Mutating a nanobody against a GyrI-like protein

The target is a GyrI-like small molecule binding domain-containing protein from Micromonosporaceae, possibly just one domain of it. The site spans strands, a helical patch and nearby loops.

Target sequence: MSESKHIAAVYFSASTPGALFAKAAEWCNANDGRYEIEAVQFEENIHGVAPDERYDLSLYFEPRK

The binder is a 119-residue nanobody, which starts as: EVQLVESGGGVVQPGRSLRLSCAASGFTLSDNIMSWVRQAPGKGLEWIGDIESSGIKIYNPSLKSLVTISRDDSTNTLYLQMNSLRAEDTAIYYCAKSDEPGSLDGDLWGKGTLVTVSS

Structure prediction before any mutation:
Amino acid sequence: MSESKHIAAVYFSASTPGALFAKAAEWCNANDGRYEIEAVQFEENIHGVAPDERYDLSLYFEPRK
Amino acid sequence: EVQLVESGGGVVQPGRSLRLSCAASGFTLSDNIMSWVRQAPGKGLEWIGDIESSGIKIYNPSLKSLVTISRDDSTNTLYLQMNSLRAEDTAIYYCAKSDEPGSLDGDLWGKGTLVTVSS
């Protein structure tokens, strides 16, 4: 297997920022100890999206072995 | 018998789309983290993404805009949709059952399906 470092990202969407962060927290708690957070990106989408896609969160992490 | 069988590979022109399938038998896909991984000729393994049992999808950020992972629980089949294919997407594509999100350490792998993007 390659020893190459790689970054993974999990993506969440929700209609409010509160609902968005709740989803991310649930994922983080379920996977505690299995990742190292590298970055978090929050975005609001205002054109051409469904209400439940108004806010996006990208959680960038390096998986642990 | 527990196995994964990929299909849908072949020769495709640049700019086209292709959907790969991965049929699972002997276990339930939705109880597991399922992954897509590819290997270009002469290169190491490149992790594409996962779908978790919950339905949460995890992607290699460099590929996120080009691919979509989905799962059909009624047919126990995993899918990889690839769009705007380029020559550098030529690879053997594998599905795998994984123990950890974002990991290349799958414990069950298919034999792979070859995708050739040729102008």

Numbering is sequential along each chain, not by an antibody scheme. Every mutation is in the binder, and each variant is compared with the parent sequence, the best design so far. All structures and effects here are computed predictions, untested by experiment.

1. Is there any binding benefit from lysine 57 to phenylalanine with isoleucine 58 to proline? In CDR2, Lys57 only grazes the target, while Ile58 rests on target Val10, Trp27 and Phe61. Prediction: None; the pair is a liability, and no reliable pose emerges. Proline may distort the backbone where neighboring Tyr59 pairs with a target strand.

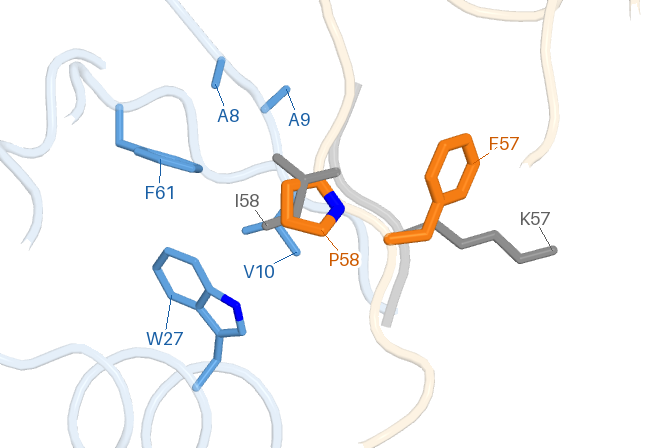
Isoleucine 58 to proline and lysine 57 to phenylalanine, with old side chains gray, new ones orange, and target residues, including Val10, Trp27 and Phe61, blue. Only one of the repeated predictions is pictured each time, with dashes for its possible hydrogen bonds; the text counts only contacts that most of the models share.

2. Does binding drop with tyrosine 59 to methionine and aspartate 105 to glutamate? Tyr59 shares a backbone hydrogen bond with target Ala9 and lies against target Tyr11; Asp105, in CDR3, brushes target Lys65. Prediction: No, it holds about steady, and the parent sequence stays. Met59 keeps both contacts, suggesting that the ring is dispensable, while Glu105 finds no lasting partner.

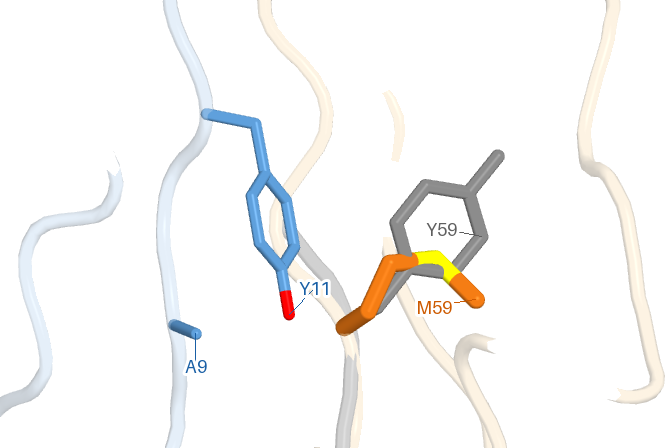
Tyrosine 59 to methionine, beside target Ala9 and Tyr11.

3. True or false: isoleucine 58 to phenylalanine with glutamate 100 to histidine favors binding? Ile58 sits on target Val10, Trp27 and Phe61; Glu100, in CDR3, skims target Arg34, Arg64 and Lys65. Prediction: False; it disfavors binding, and the pose is uncertain. The ring may crowd the site, or losing an acid near basic residues may hurt.

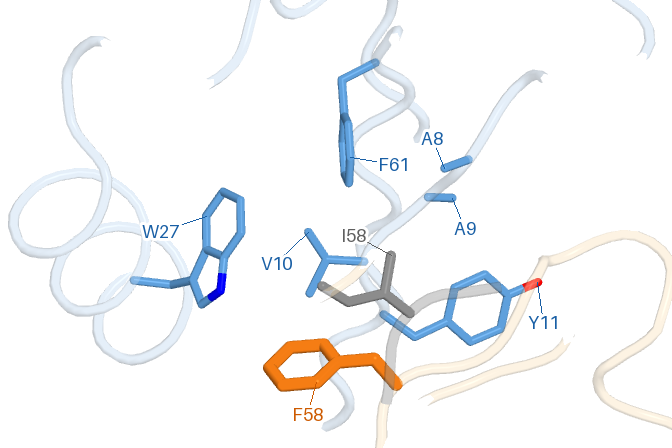
Isoleucine 58 to phenylalanine, near target Val10, Trp27 and Phe61.

4. How does predicted affinity change with isoleucine 58 to valine and glycine 102 to alanine? Ile58 touches target Val10, Trp27 and Phe61; in CDR3, the Gly102 backbone hydrogen-bonds to target His6. Prediction: It holds about steady, so neither is kept. Val58 loses target Trp27, while Ala102 trades the hydrogen bond for contact with target Phe61 and Pro63. Gains and losses may cancel.

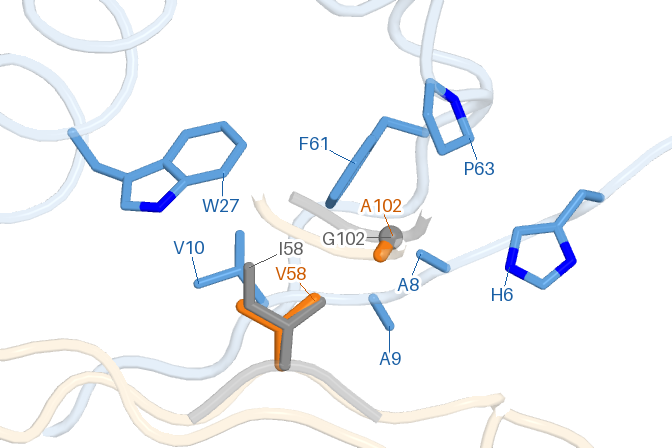
Isoleucine 58 to valine and glycine 102 to alanine, with target His6, Val10, Trp27, Phe61 and Pro63.

5. Good or bad for binding: isoleucine 56 to threonine with lysine 57 to isoleucine? In CDR2, Ile56 leans on target Trp27, and Lys57 hardly engages. Prediction: Bad, with no dependable pose. Smaller, polar threonine may cover the tryptophan poorly, though either mutation could be responsible.

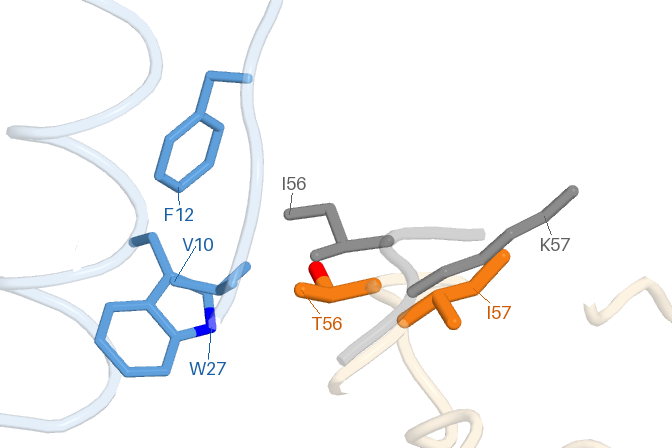
Isoleucine 56 to threonine and lysine 57 to isoleucine, near target Val10, Phe12 and Trp27.

6. Does binding benefit from tyrosine 59 to arginine with glycine 102 to aspartate? Tyr59 contacts target Ala9 and Tyr11, and Gly102 bonds to target His6. Prediction: No, the pair is a liability and leaves the pose unresolved. One possible cost is placing a charge near the target's nonpolar Ala8 and Pro63.

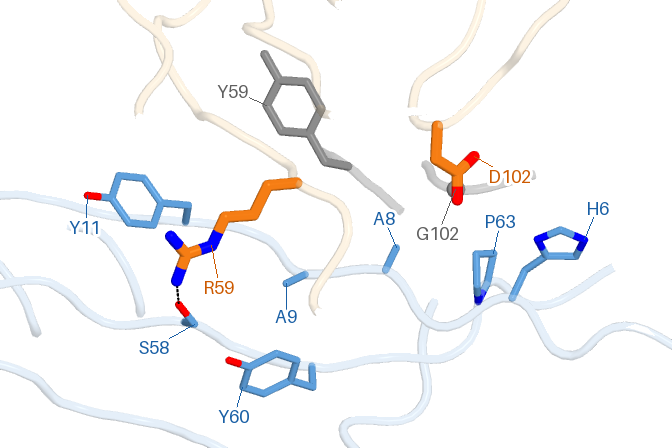
Tyrosine 59 to arginine and glycine 102 to aspartate, with target His6, Ala9, Tyr11 and Pro63.

7. Does binding fall with glycine 102 to methionine and aspartate 105 to asparagine? Gly102 bonds to target His6, and Asp105 just reaches target Lys65. Prediction: No, it stays about level, and neither is adopted. Met102 settles on target Ala8, Phe61 and Pro63, and Asn105 has no steady contact. Lost contacts with target His6 and Trp27 may offset the new packing.

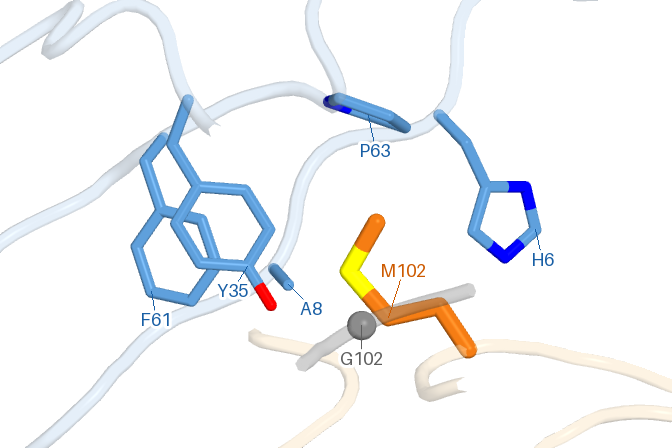
Glycine 102 to methionine, near target Ala8, Phe61 and Pro63.

8. True or false: proline 101 to isoleucine with glycine 102 to leucine favors binding? In CDR3, Pro101 rests on target Trp27, and Gly102 bonds to target His6. Prediction: True, and this becomes the parent sequence. Ile101 meets target Tyr35 and Phe61, Leu102 covers target Ala8, Phe61 and Pro63, and binder Lys57 gains a backbone hydrogen bond with target Tyr11. Burying more nonpolar surface probably helps, though neither mutation can be credited alone.

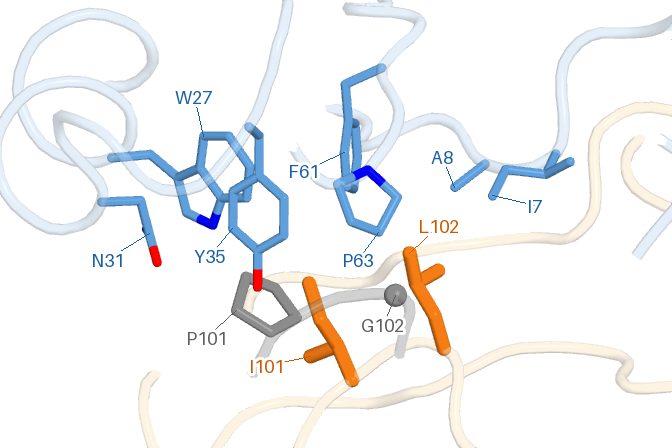
Glycine 102 to leucine and proline 101 to isoleucine, with target Ala8, Trp27, Tyr35, Phe61 and Pro63.

9. What happens to predicted affinity with lysine 57 to tyrosine and isoleucine 58 to proline? Lys57 now pairs with the backbone of target Tyr11, and Ile58 touches target Val10 and Phe61. Prediction: It falls, and no convincing pose appears. Proline's rigid backbone may again disturb strand pairing.

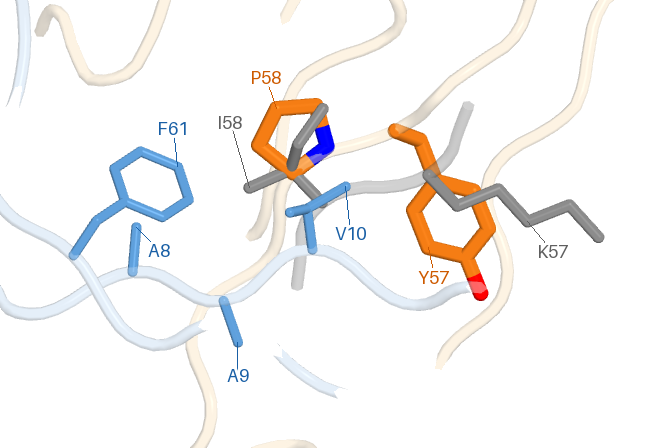
Isoleucine 58 to proline and lysine 57 to tyrosine, near target Ala9, Val10 and Phe61.

10. Good or bad for binding: leucine 102 to arginine? Leu102 lies on target Ala8, Phe61 and Pro63. Prediction: Very bad, with no trustworthy pose. This nonpolar patch probably cannot accommodate a long, charged side chain.

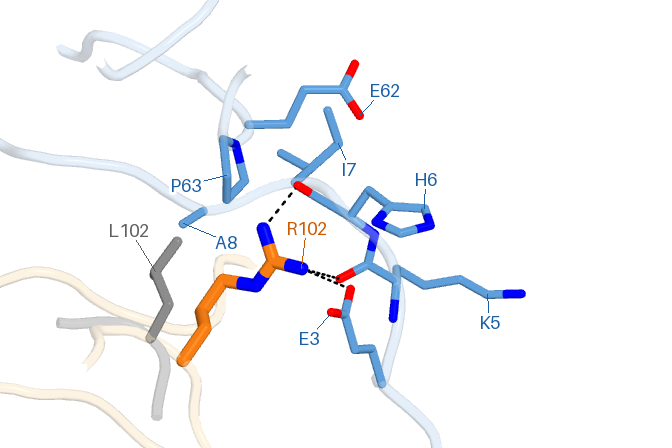
Leucine 102 to arginine, near target His6, Ala8 and Pro63.

11. Is there any binding benefit from isoleucine 58 to alanine with leucine 102 to glutamate? Ile58 contacts target Val10 and Phe61; Leu102 contacts target Ala8, Phe61 and Pro63. Prediction: None; the pair is a severe liability, and the pose is undetermined. Alanine likely gives up packing, while glutamate brings charge to a hydrophobic surface.

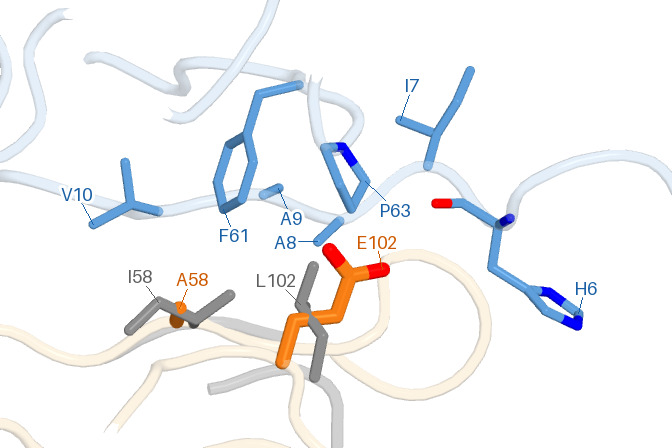
Leucine 102 to glutamate and isoleucine 58 to alanine, with target Ala8, Val10, Phe61 and Pro63.

12. Does binding drop with leucine 102 to alanine? Leu102 covers target Ala8, Phe61 and Pro63. Prediction: No, it climbs, and alanine enters the parent sequence. Ala102 keeps target Pro63 and restores the backbone hydrogen bond to target His6. Binder Ile101 exchanges target Tyr35 for Trp27 and Arg34, and the binder's Asp99 gains a backbone hydrogen bond to that arginine, although Lys57 loses its own to target Tyr11. A smaller side chain may let CDR3 seat better.

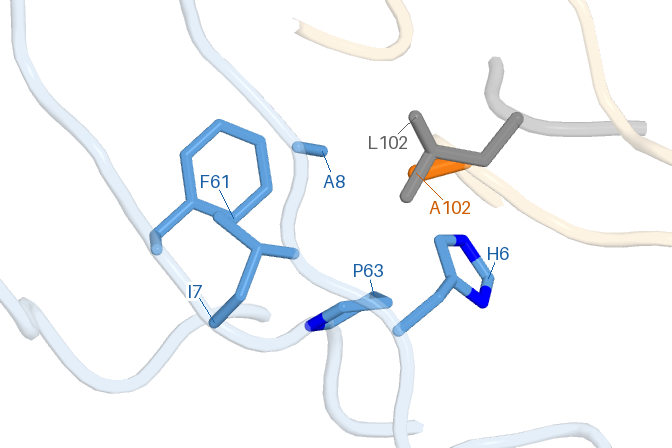
Leucine 102 to alanine, near target His6, Ala8, Phe61 and Pro63.

13. True or false: isoleucine 58 to tyrosine with tyrosine 59 to valine favors binding? Ile58 touches target Val10, Trp27 and Phe61; Tyr59 touches target Ala9 and Tyr11. Prediction: False; it disfavors binding. Tyr58 hydrogen-bonds to target Trp27, but binder Glu52 and Ile101 lose their contacts with that residue, and Val59 misses target Tyr11. The new bond may displace more than it adds.

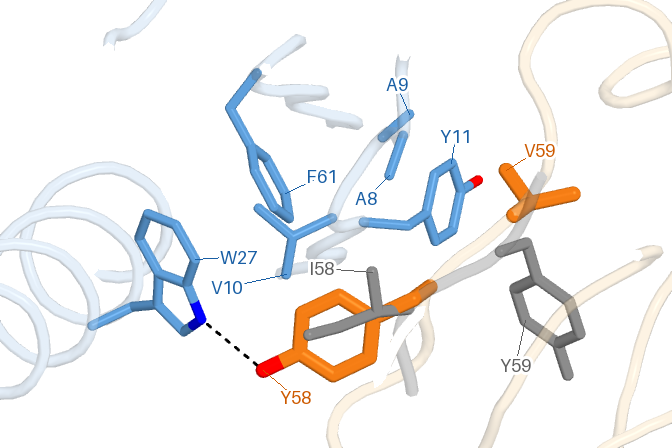
Isoleucine 58 to tyrosine and tyrosine 59 to valine, with target Ala9, Tyr11, Trp27 and Phe61.

14. How does predicted affinity respond to isoleucine 101 to proline with aspartate 105 to asparagine? Ile101 lies against target Trp27, Arg34 and Phe61, and Asp105 now forms a salt bridge with target Lys65. Prediction: It falls sharply, leaving no reliable pose. Reduced packing and the missing charge may both contribute.

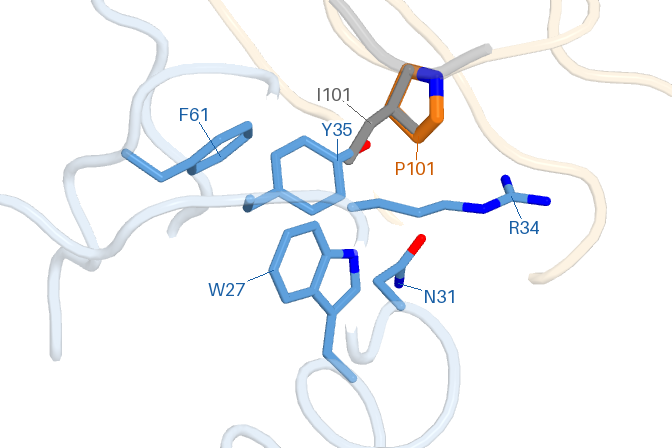
Isoleucine 101 to proline, near target Trp27, Arg34 and Phe61.

15. Good or bad for binding: lysine 57 to arginine? Lys57 only brushes target Ala9, Val10 and Tyr11. Prediction: Neither, so lysine stays. Arginine is just as loosely engaged, which probably explains why this like-charged swap matters little.

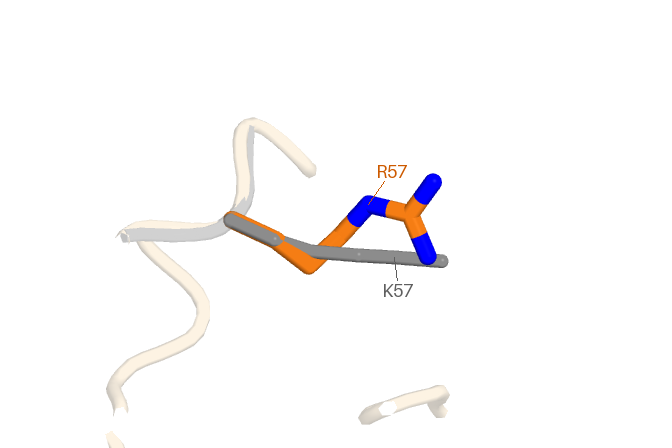
Lysine 57 to arginine, with no target residue close enough to draw.

16. Does binding gain anything from isoleucine 101 to leucine? Ile101 contacts target Trp27, Arg34 and Phe61. Prediction: No benefit, no harm, and isoleucine stays. Leu101 keeps the first two and swaps target Phe61 for Asn31, suggesting that either aliphatic shape fits.

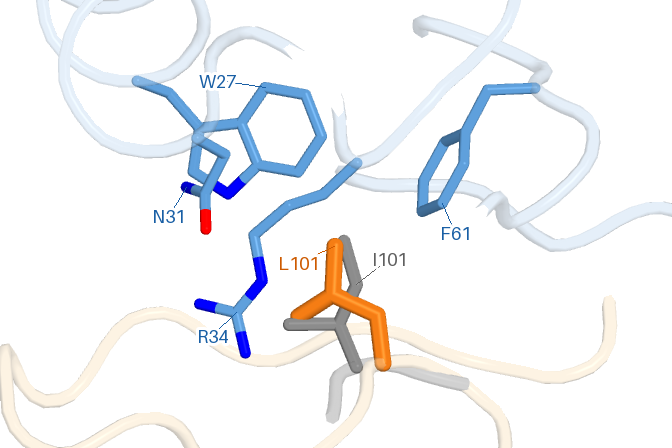
Isoleucine 101 to leucine, among target Trp27, Asn31, Arg34 and Phe61.

17. Does binding drop with tyrosine 59 to leucine and glutamate 100 to aspartate? Tyr59 engages target Ala9 and Tyr11, while Glu100 grazes target Arg64 and Lys65. Prediction: No, it climbs, and both join the parent sequence. Leu59 preserves the tyrosine's contacts, Asp100 forms a salt bridge with target Arg34, and binder Ile101 adds target Asn31. The shorter acid may position its charge better, but neither mutation is tested alone.

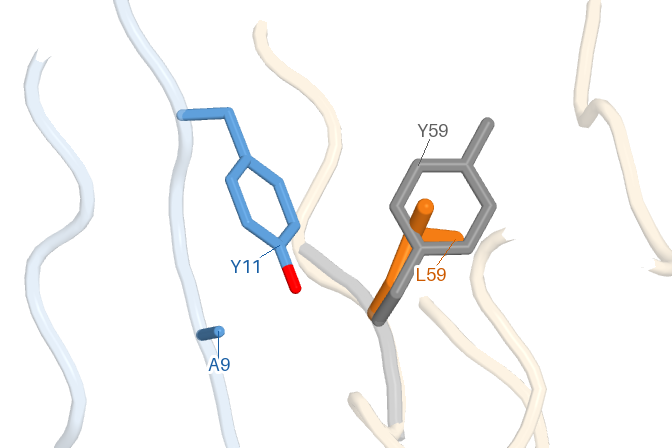
Tyrosine 59 to leucine, beside target Ala9 and Tyr11.

18. True or false: alanine 102 to phenylalanine favors binding? Ala102 bonds to target His6 and touches target Pro63. Prediction: False; it strongly disfavors binding. Phe102 still reaches that proline, but the hydrogen bond disappears and the pose shifts. The rigid ring is probably too bulky here.

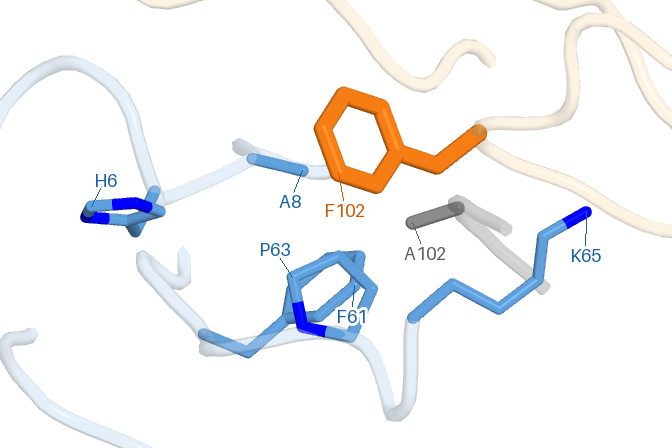
Alanine 102 to phenylalanine, near target His6, Phe61 and Pro63.

19. What happens to predicted affinity with lysine 57 to methionine and isoleucine 58 to tryptophan? Lys57 skims target Ala9 and Val10, and Ile58 rests on target Trp27 and Phe61. Prediction: It falls steeply, with no dependable pose. Tryptophan may overfill the space beside those rings.

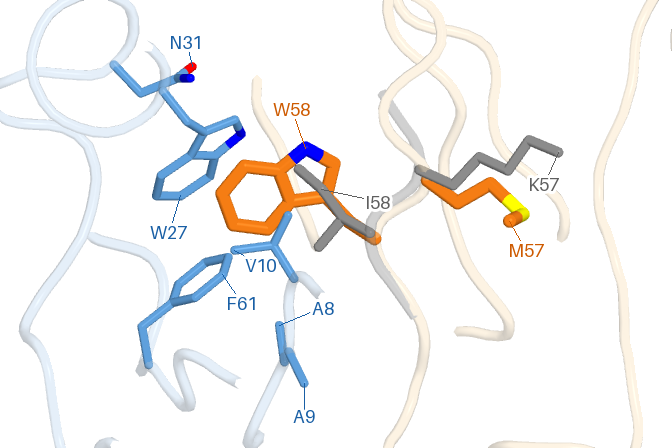
Isoleucine 58 to tryptophan and lysine 57 to methionine, laid onto the parent sequence's pose near target Val10, Trp27 and Phe61.

The best design overall is variant 17: EVQLVESGGGVVQPGRSLRLSCAASGFTLSDNIMSWVRQAPGKGLEWIGDIESSGIKILNPSLKSLVTISRDDSTNTLYLQMNSLRAEDTAIYYCAKSDDIASLDGDLWGKGTLVTVSS

It carries tyrosine 59 to leucine, glutamate 100 to aspartate, proline 101 to isoleucine and glycine 102 to alanine. Its predicted binding is far better than the starting design's, with moderate confidence in the interface.

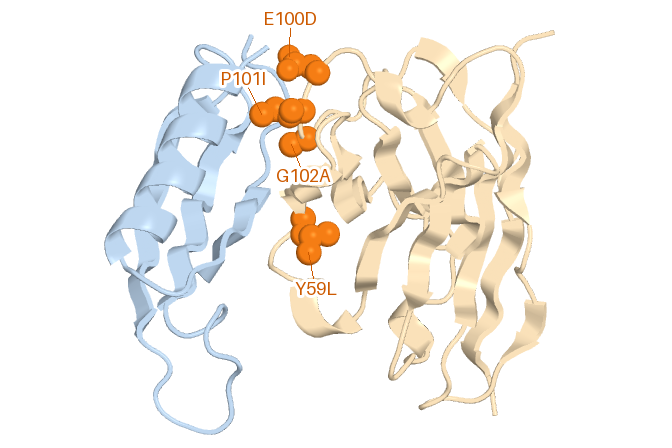
The final complex, with the target pale blue, the binder pale orange and mutated side chains as orange spheres.

What does this target want from a binder? The predictions favor medium aliphatic side chains at binder positions 56, 58 and 101, around target Trp27 and Phe61. Position 59 pairs with the backbone of target Ala9, and leucine, methionine or tyrosine there can cover target Tyr11. Alanine is favored at 102, beside target His6 and Pro63, as are aspartates at 100 and 105, facing target Arg34 and Lys65. Binder Trp47, Glu52, Pro61 and Lys64 also carry the interface but are never varied.

The predictions argue against charge or a bulky ring at 102. They also disfavor proline, alanine and aromatics at 58, although each of those is seen only alongside a second mutation.